Editing a minibinder against a sensory rhodopsin transducer

The target is a sensory rhodopsin transducer from Bacillota, possibly a single domain of it.

Target sequence: MEAEVFSMTGGKKTWYIADGWIPRRGIEEHANYVGHEAVIILNTQSQNARIYMDIYFEEKEPWENIEITVPAKKVRCLRMDNPADIGNQCLQRHEQYALRLRSDVPVIVQFGRMDTTQSNLAYIGVMGYGE

Starting binder sequence: GYHVLVYDDGDKVVLQIVDSDDNALSATPILKKELLKKFGVKYDPSLRKQPGDPIEYNVTLDENGKIIKIEKIN

This is the structural model for those sequences.
């Protein structure tokens, strides 16, 4: 390897999203937009990212060790309303949850919520807290 | 009534049963070919509202909560 290789971390191995709350699916006026939340994971590494998702709740024990793979040099968008994206588990709409993601390689994590239950659409996007 | 939300998962779909208040009751993977064979439903991604969204159908359950029939919503 040449001496001028820049040190690039590609993100962090542990990520937190402290506020999950999936909105209802929305009103008829926004029929083309289903309310949801998404976790977007960028893997810039040359190897697959093996990620364990831990889901925490207000009043029940966490669901831990949900396995997710993000292929090398890819992005993956996980829908939190989609059981296929979270190990065939069912998160309830209007229930508070939080996430910890543990990766074997550095990744970058973003979270978003689209709320279509009002005449005005609402969207938020935040970076996860990486450490 | 009950609905089923059909999420794409490659060779499979995941069937999420929801009640009229959108409470999720179960999520069950099934092969797309078995979905067609058992319930006469061919997964058609053009019916999705947006990428990643499920396709919604009316569902009839037996007394044990198992799916008897899946029908288009009118």
């Amino acid at each position: 390897m040449e001496a001028e290789v820049f040190s690039m971390t590609g993100g962090k191995k542990t990520w937190y999203i402290a506020d999950g709350w999936i909105p209802r699916r929305g009103i008829e006026e926004h029929a083309n937009y289903v309310g949801h939340e998404a976790v977007i994971i960028l893997n810039t590494q040359s190897q697959n990212a093996r990620i364990y998702m831990d889901i925490y709740f207000e009043e029940k024990e966490p669901w831990e060790n949900i396995e997710i793979t993000v292929p090398a040099k890819k992005v993956r968008c996980l829908r939190m309303d989609n059981p296929a994206d979270i190990g065939n588990q069912c998160l309830q709409r209007h229930e508070q949850y939080a996430l910890r993601l543990r990766s074997d390689v550095p990744v970058i994590v973003q979270f978003g919520r689209m709320d279509t239950t009002q005449s005005n659409l609402a969207y938020i996007g935040v970076m996860g807290y990486g450490e | 009534g009950y609905h089923v939300l059909v999420y794409d998962d490659g060779d499979k779909v995941v069937l999420q049963i929801v009640d009229s208040d959108d409470n999720a009751l179960s999520a069950t993977p099934i092969l797309k070919k078995e979905l067609l064979k058992k319930f006469g439903v061919k997964y058609d991604p053009s019916l999705r509202k947006q990428p990643g969204d499920p396709i919604e159908y009316n569902v009839t359950l037996d007394e044990n909560g198992k799916i008897i029939k899946i029908e288009k919503i009118n």

The structures and effects on binding described here are computed, so they are plausible estimates rather than measurements.

1. What does the edit His3Ser do to the starting design? The calculation rates the two versions about equally. Position 3 lies in the binder's first strand, where neither the histidine ring nor the small serine keeps up a contact with the target. The starting sequence remains the working design.

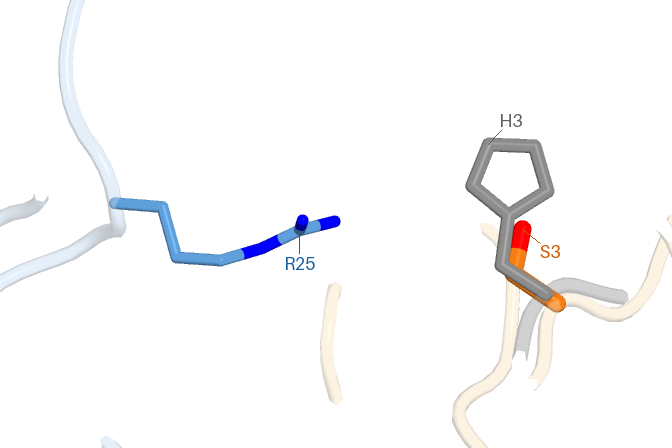
His3Ser is shown near the target's Arg25, with the old side chain in gray, the new one in orange and target residues in blue. Here and below, any dashes link polar atoms that lie close in one sampled model; the text goes by what most predictions agree on, which may be fewer bonds.

2. How does Asp8Ser, further along that strand, fare? The calculation has no real preference. Aspartate only grazes the target's Ala84, and serine only grazes its Asn82. Elsewhere, the binder's Tyr7 gains a hydrogen bond to target Asp81 and its Gln50 settles against target Tyr33, without a net benefit. The edit is not kept.

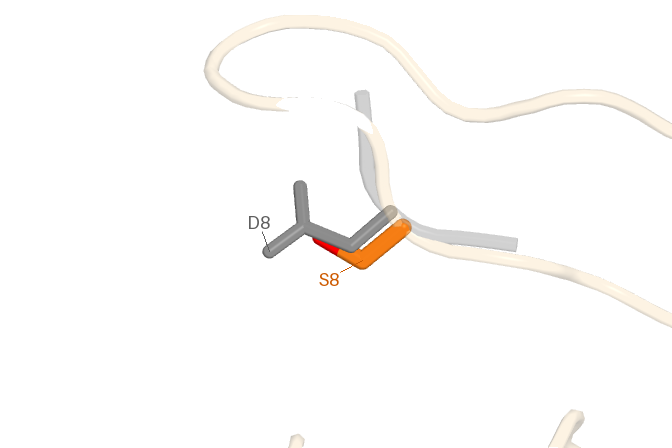
In this view of Asp8Ser, no target residue is near enough to be drawn.

3. What comes of Val59Ala, in the fourth strand? This edit is favored by the calculation and enters the working design. Neither side chain has a lasting contact with the target, but the binder's Asp22 gains a salt bridge to target Arg93. The smaller residue may let the binder settle a little differently, though the contacts do not show how.

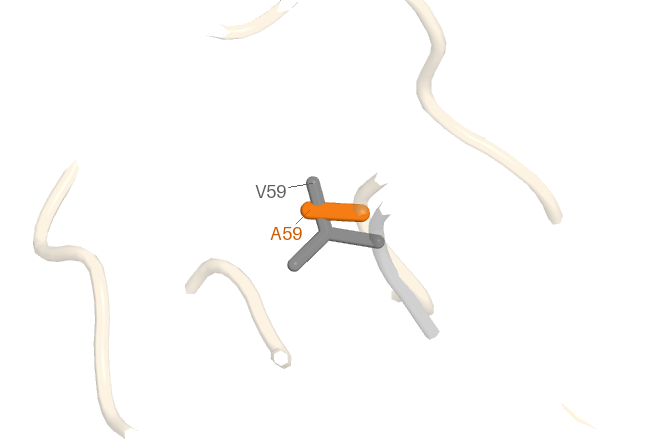
Val59Ala is shown with no target residue in drawing range.

4. What happens with Leu47Lys? The result is about level with the working design, which stays as it is. This binder loop position makes no persistent contact with either residue, which probably explains why a hydrophobic side chain can give way to a charged one with so little effect.

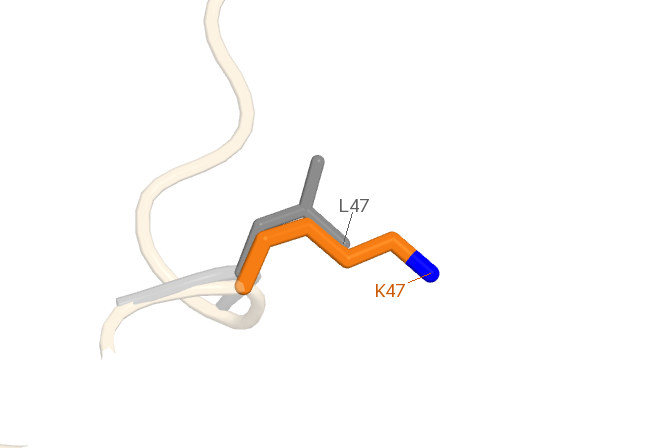
The close-up of Leu47Lys has no target residue near enough to appear.

5. How does the calculation judge Gln16Arg, in the second strand? It strongly disfavors the edit, and glutamine stays. Gln16 rests against the target's Pro83 and Cys90. Arginine still meets Pro83 and hydrogen-bonds to the backbone of target Asp81 and Leu91, while the binder's Tyr7 gains a bond to Asp81, but the Cys90 contact disappears. A long, charged side chain seems to suit this spot poorly despite the added hydrogen bonds.

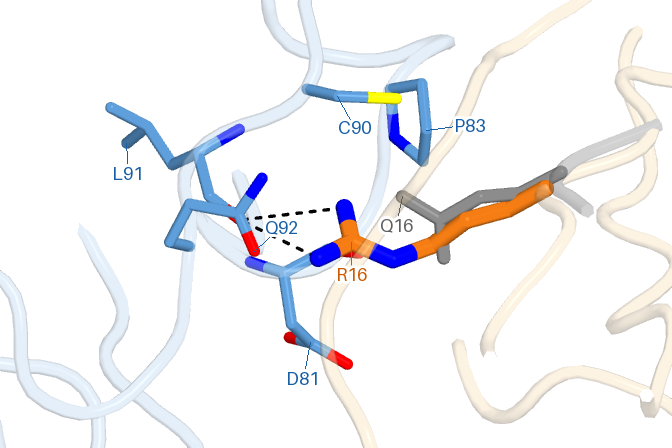
Gln16Arg is shown among the target's Asp81, Pro83, Cys90, Leu91 and Gln92.

6. What is the effect of Tyr7Leu, in the first strand? It is heavily disfavored and is dropped. Tyrosine lies along the target's Asp81, Asn82 and Pro83 and hydrogen-bonds to the Asp81 backbone. Leucine, shorter and lacking a hydroxyl, reaches only Asn82 and Pro83. The binder's Lys49 also loses its hold on target Ala31, so tyrosine may help seat the binder beyond its own immediate patch.

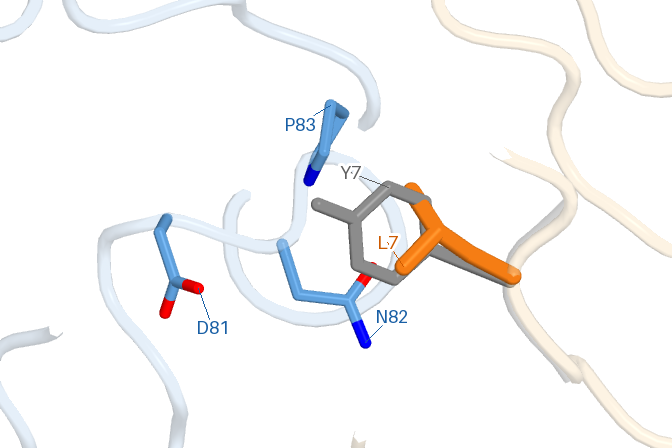
Tyr7Leu appears beside the target's Asp81, Asn82 and Pro83.

7. What does Asp9Glu do, in the same strand? The calculation is essentially indifferent, so aspartate remains. Both acids lie against the target's Ala84. The longer glutamate adds a hydrogen bond to target Asn82 but brings its negative charge close to target Asp85. Elsewhere, binder Tyr7 and the backbone of Gly52 gain hydrogen bonds to target Asp81 and Arg79 respectively, and binder Lys49 shifts its packing from Ala31 to Tyr33. Gains and costs may simply cancel.

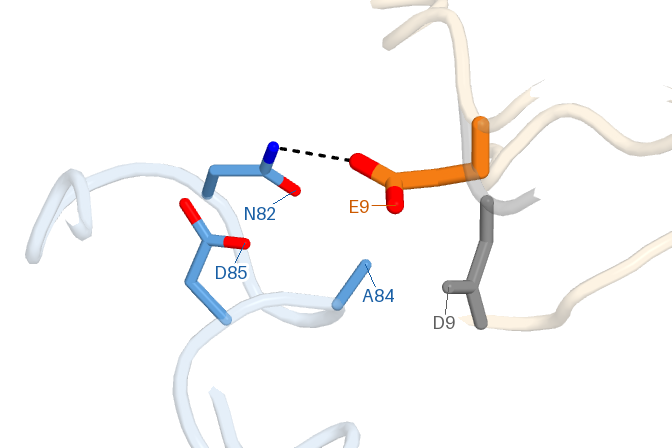
Asp9Glu is drawn with the target's Asn82, Ala84 and Asp85.

8. Where does Pro51Arg leave the design? It ends up about where it was, and the edit is not adopted. The loop proline just brushes the target's Arg79. With arginine in its place, the binder's backbone hydrogen-bonds to Arg79, but binder Asp53 now sits close to the like-charged target Asp81. That repulsion could offset the new bond.

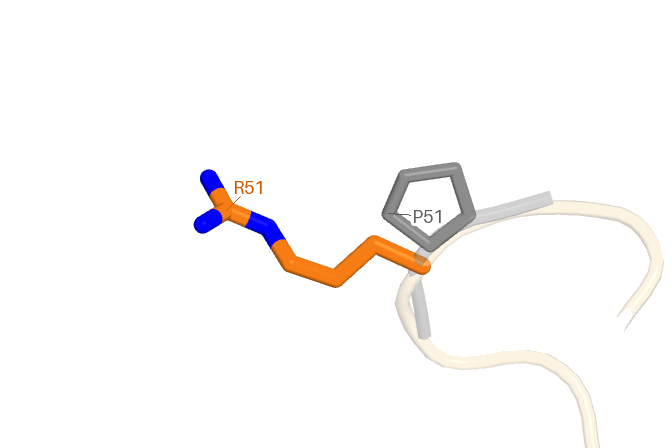
Pro51Arg is pictured without target residues, as none is close enough.

9. How does Gln16Trp fare? The calculation comes down strongly against it, and the working design keeps glutamine. Where Gln16 fits against the target's Pro83 and Cys90, the tryptophan variant cannot be placed on the target with confidence, so its contacts are unknown. Taken with the arginine trial, this suggests limited room for a larger side chain, whether charged or aromatic.

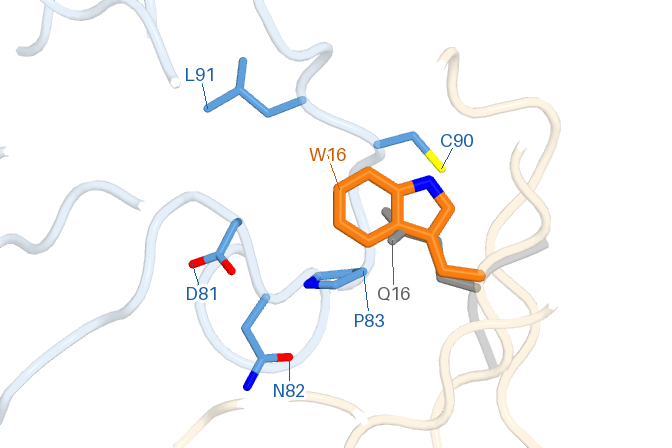
Gln16Trp is shown with the target's Asp81, Asn82, Pro83, Cys90 and Leu91.

10. What follows from Asp9His? The edit is disfavored by a wide margin and is set aside. Histidine touches the target's Ala84 just as aspartate does, and binder Tyr7 gains a hydrogen bond to target Asp81, so the contacts do not explain the drop. Since glutamate is tolerated here, the position may need a negative charge or may accommodate a ring badly.

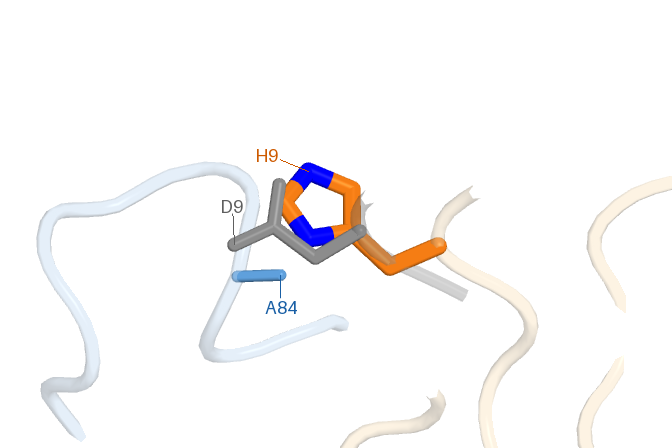
Asp9His is shown next to the target's Ala84.

11. What does the calculation make of Lys49Ser, in a binder loop? It disfavors the edit, so lysine stays. Lys49 stretches along the target's Ala31 and Asn32 and hydrogen-bonds to the Ala31 backbone. Serine touches and hydrogen-bonds to Asn32 but no longer meets Ala31. The reach of lysine appears to be worth more than the replacement bond.

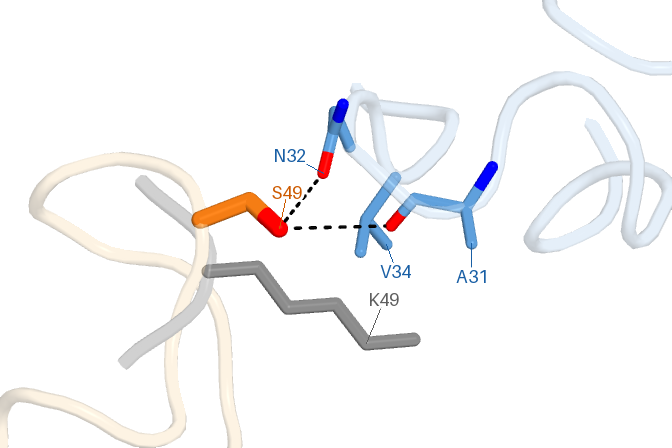
Lys49Ser is drawn alongside the target's Ala31, Asn32 and Val34.

12. How does Ala24Ser compare with the working design? It is disfavored and goes no further. With either residue, this binder loop position lies against the target's Cys90 and makes a backbone hydrogen bond to its Gln92. The unchanged contacts offer no explanation, although a hydroxyl may be less welcome than a plain methyl group beside the fairly nonpolar cysteine.

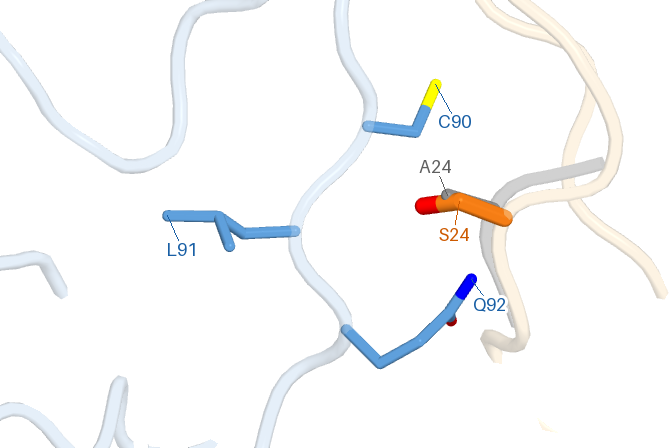
Ala24Ser appears with the target's Cys90, Leu91 and Gln92.

13. What about Asn23Leu, one position earlier in that loop? The calculation disfavors it, and asparagine is retained. Asn23 makes only glancing contact with the target's Gln92, whereas leucine lies against it more fully. Extra contact evidently does not guarantee a benefit. A hydrophobic side chain may be a poor partner for the polar glutamine, or asparagine may better support the loop's shape.

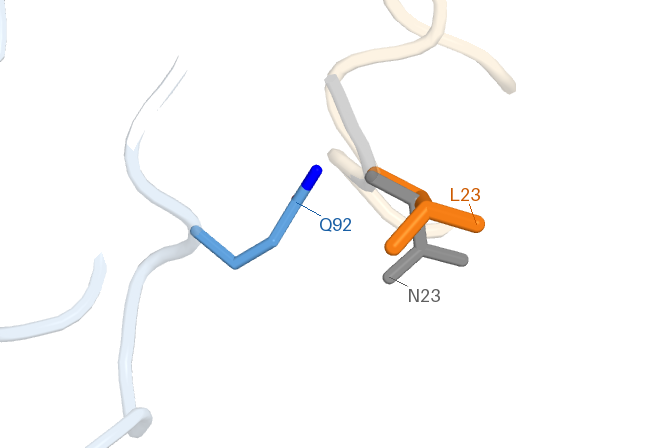
Asn23Leu is shown beside the target's Gln92.

14. What is the result of Val14Ile, in the second strand? It is sharply disfavored, and valine stays. Both side chains sit against the target's Pro83 and Ala84. With isoleucine, binder Tyr7 gains a hydrogen bond to target Asp81, while binder Asp22 loses its salt bridge to target Arg93. One reading is that the fit is so close that an extra carbon nudges the binder out of position.

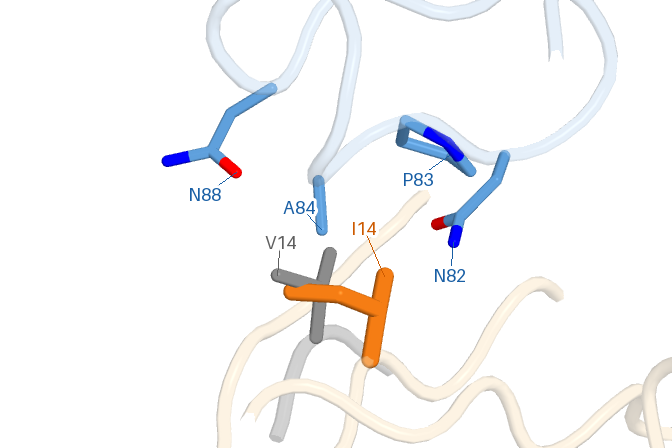
Val14Ile is drawn among the target's Asn82, Pro83, Ala84 and Asn88.

15. What does the loop edit Asp22Glu bring? The calculation favors it, and it joins Val59Ala in the working design. Aspartate lies against the target's Arg25 and forms a salt bridge with its Arg93. Glutamate gives up that bridge, but lies along both Arg24 and Arg25 of the target and hydrogen-bonds to the Arg25 backbone. The neighboring binder Asp21 also gains a backbone hydrogen bond to Arg24. The added length seems to fit this arginine-bearing loop better while preserving a complementary charge.

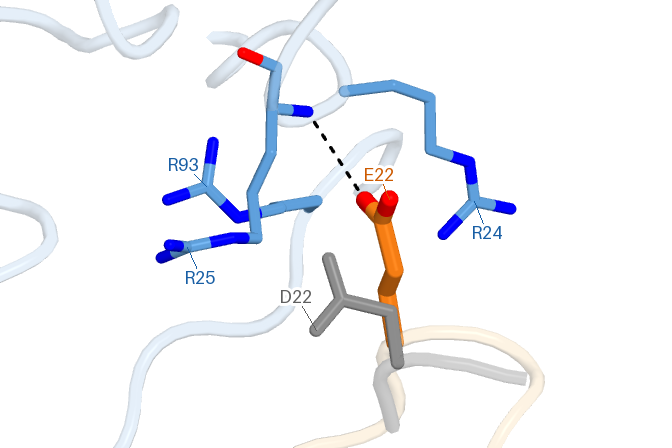
Asp22Glu is shown with the target's Arg24, Arg25 and Arg93.

16. How does Ala27Val, in the third strand, turn out? It is disfavored relative to the updated working design and is not kept. Alanine touches only the target's Pro83, while valine also reaches its Asn88 and Cys90. The broader contact may amount to crowding, echoing the results with larger side chains at binder positions 14 and 16, which also face Pro83.

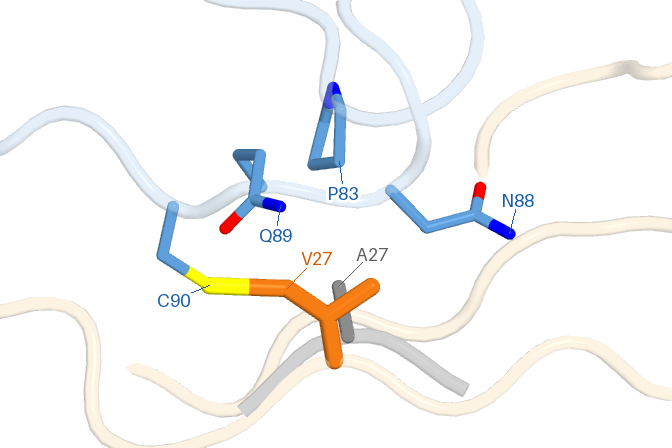
Ala27Val appears near the target's Pro83, Asn88, Gln89 and Cys90.

17. What happens with Arg48Gln? The calculation disfavors this loop edit, so arginine remains. Neither residue stays in touch with the target, and the other changes are added contacts, from binder Tyr7 to target Asp81 and from binder Gln50 to target Tyr33. These do not account for the outcome. Arginine might help shape the loop that presents the binder's Lys49 and Gln50.

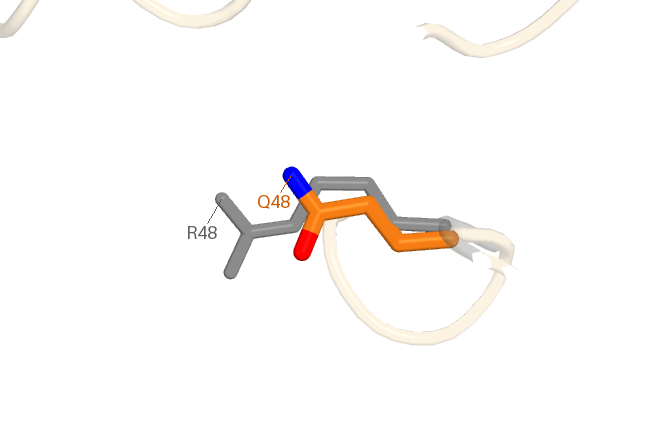
Arg48Gln is shown with no target residue close enough to include.

18. What does Glu22Ala do? It is strongly disfavored, and glutamate stays. Alanine loses the contacts with the target's Arg24 and Arg25, including the hydrogen bond to the Arg25 backbone, and binder Asp21 loses its bond to Arg24. Elsewhere, binder Tyr7 leans on target Asp81 and the backbone of binder Pro51 bonds to target Arg79, while binder Asp53 approaches the like-charged Asp81. The loss supports the inference that an acidic side chain with enough reach anchors this loop.

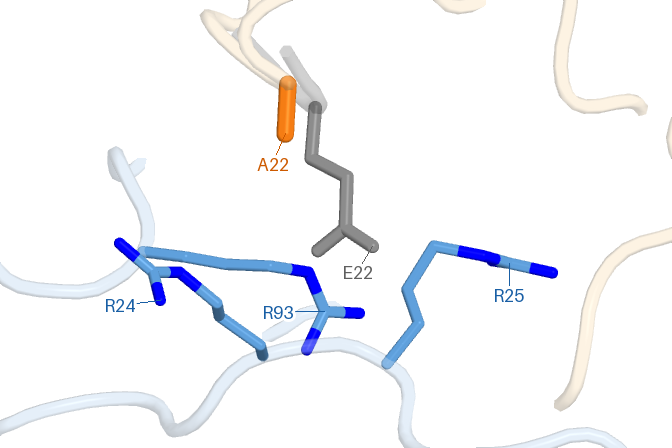
Glu22Ala is drawn with the target's Arg24, Arg25 and Arg93.

The best design overall carries Val59Ala+Asp22Glu. The calculation favors it over the starting design and models its interface with confidence.

Final binder sequence: GYHVLVYDDGDKVVLQIVDSDENALSATPILKKELLKKFGVKYDPSLRKQPGDPIEYNATLDENGKIIKIEKIN

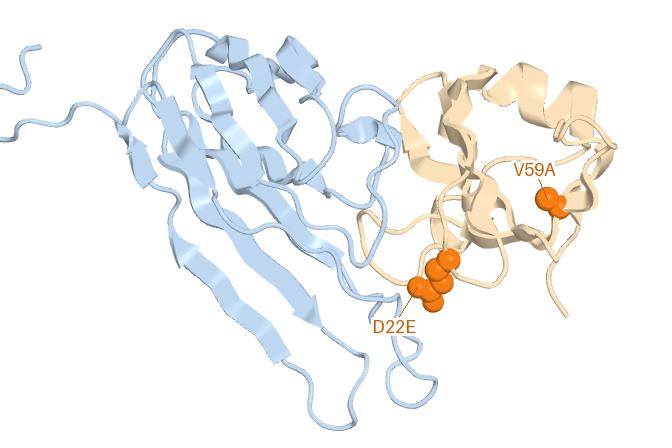
The whole final complex is shown with the target in pale blue, the binder in pale orange and the side chains that differ from the start as orange spheres.

What does this target want from a binder? Around its Pro83, Ala84 and Cys90, the predictions favor a close fit from small or medium side chains: the binder's Val14, Gln16, Ala24 and Ala27. Every enlargement tried at these positions is disfavored, even when it adds contacts. Beside them, the predictions favor tyrosine at binder position 7, able to reach the target's Asp81 backbone, and either acid over histidine at position 9.

At the target's Arg24 and Arg25, the predictions favor glutamate at binder position 22, long enough to lie along both arginines. At target Ala31 and Asn32, they favor the long Lys49 over serine. The modelled interface also includes salt bridges from binder Asp53 and Glu56 to target Arg79 and Arg25 respectively, along with contacts from binder Asp21, Pro29 and Gln50, though no trial edits these residues.

Away from direct contact, the predictions favor alanine at binder position 59 and keeping Arg48, for reasons that remain unclear, while the edits tried at 3, 8, 47 and 51 matter little. Overall, they favor avoiding extra bulk against the target's Pro83, leucine in place of binder Asn23, and shorter side chains at binder positions 7, 22 and 49, where reach appears to carry the interface.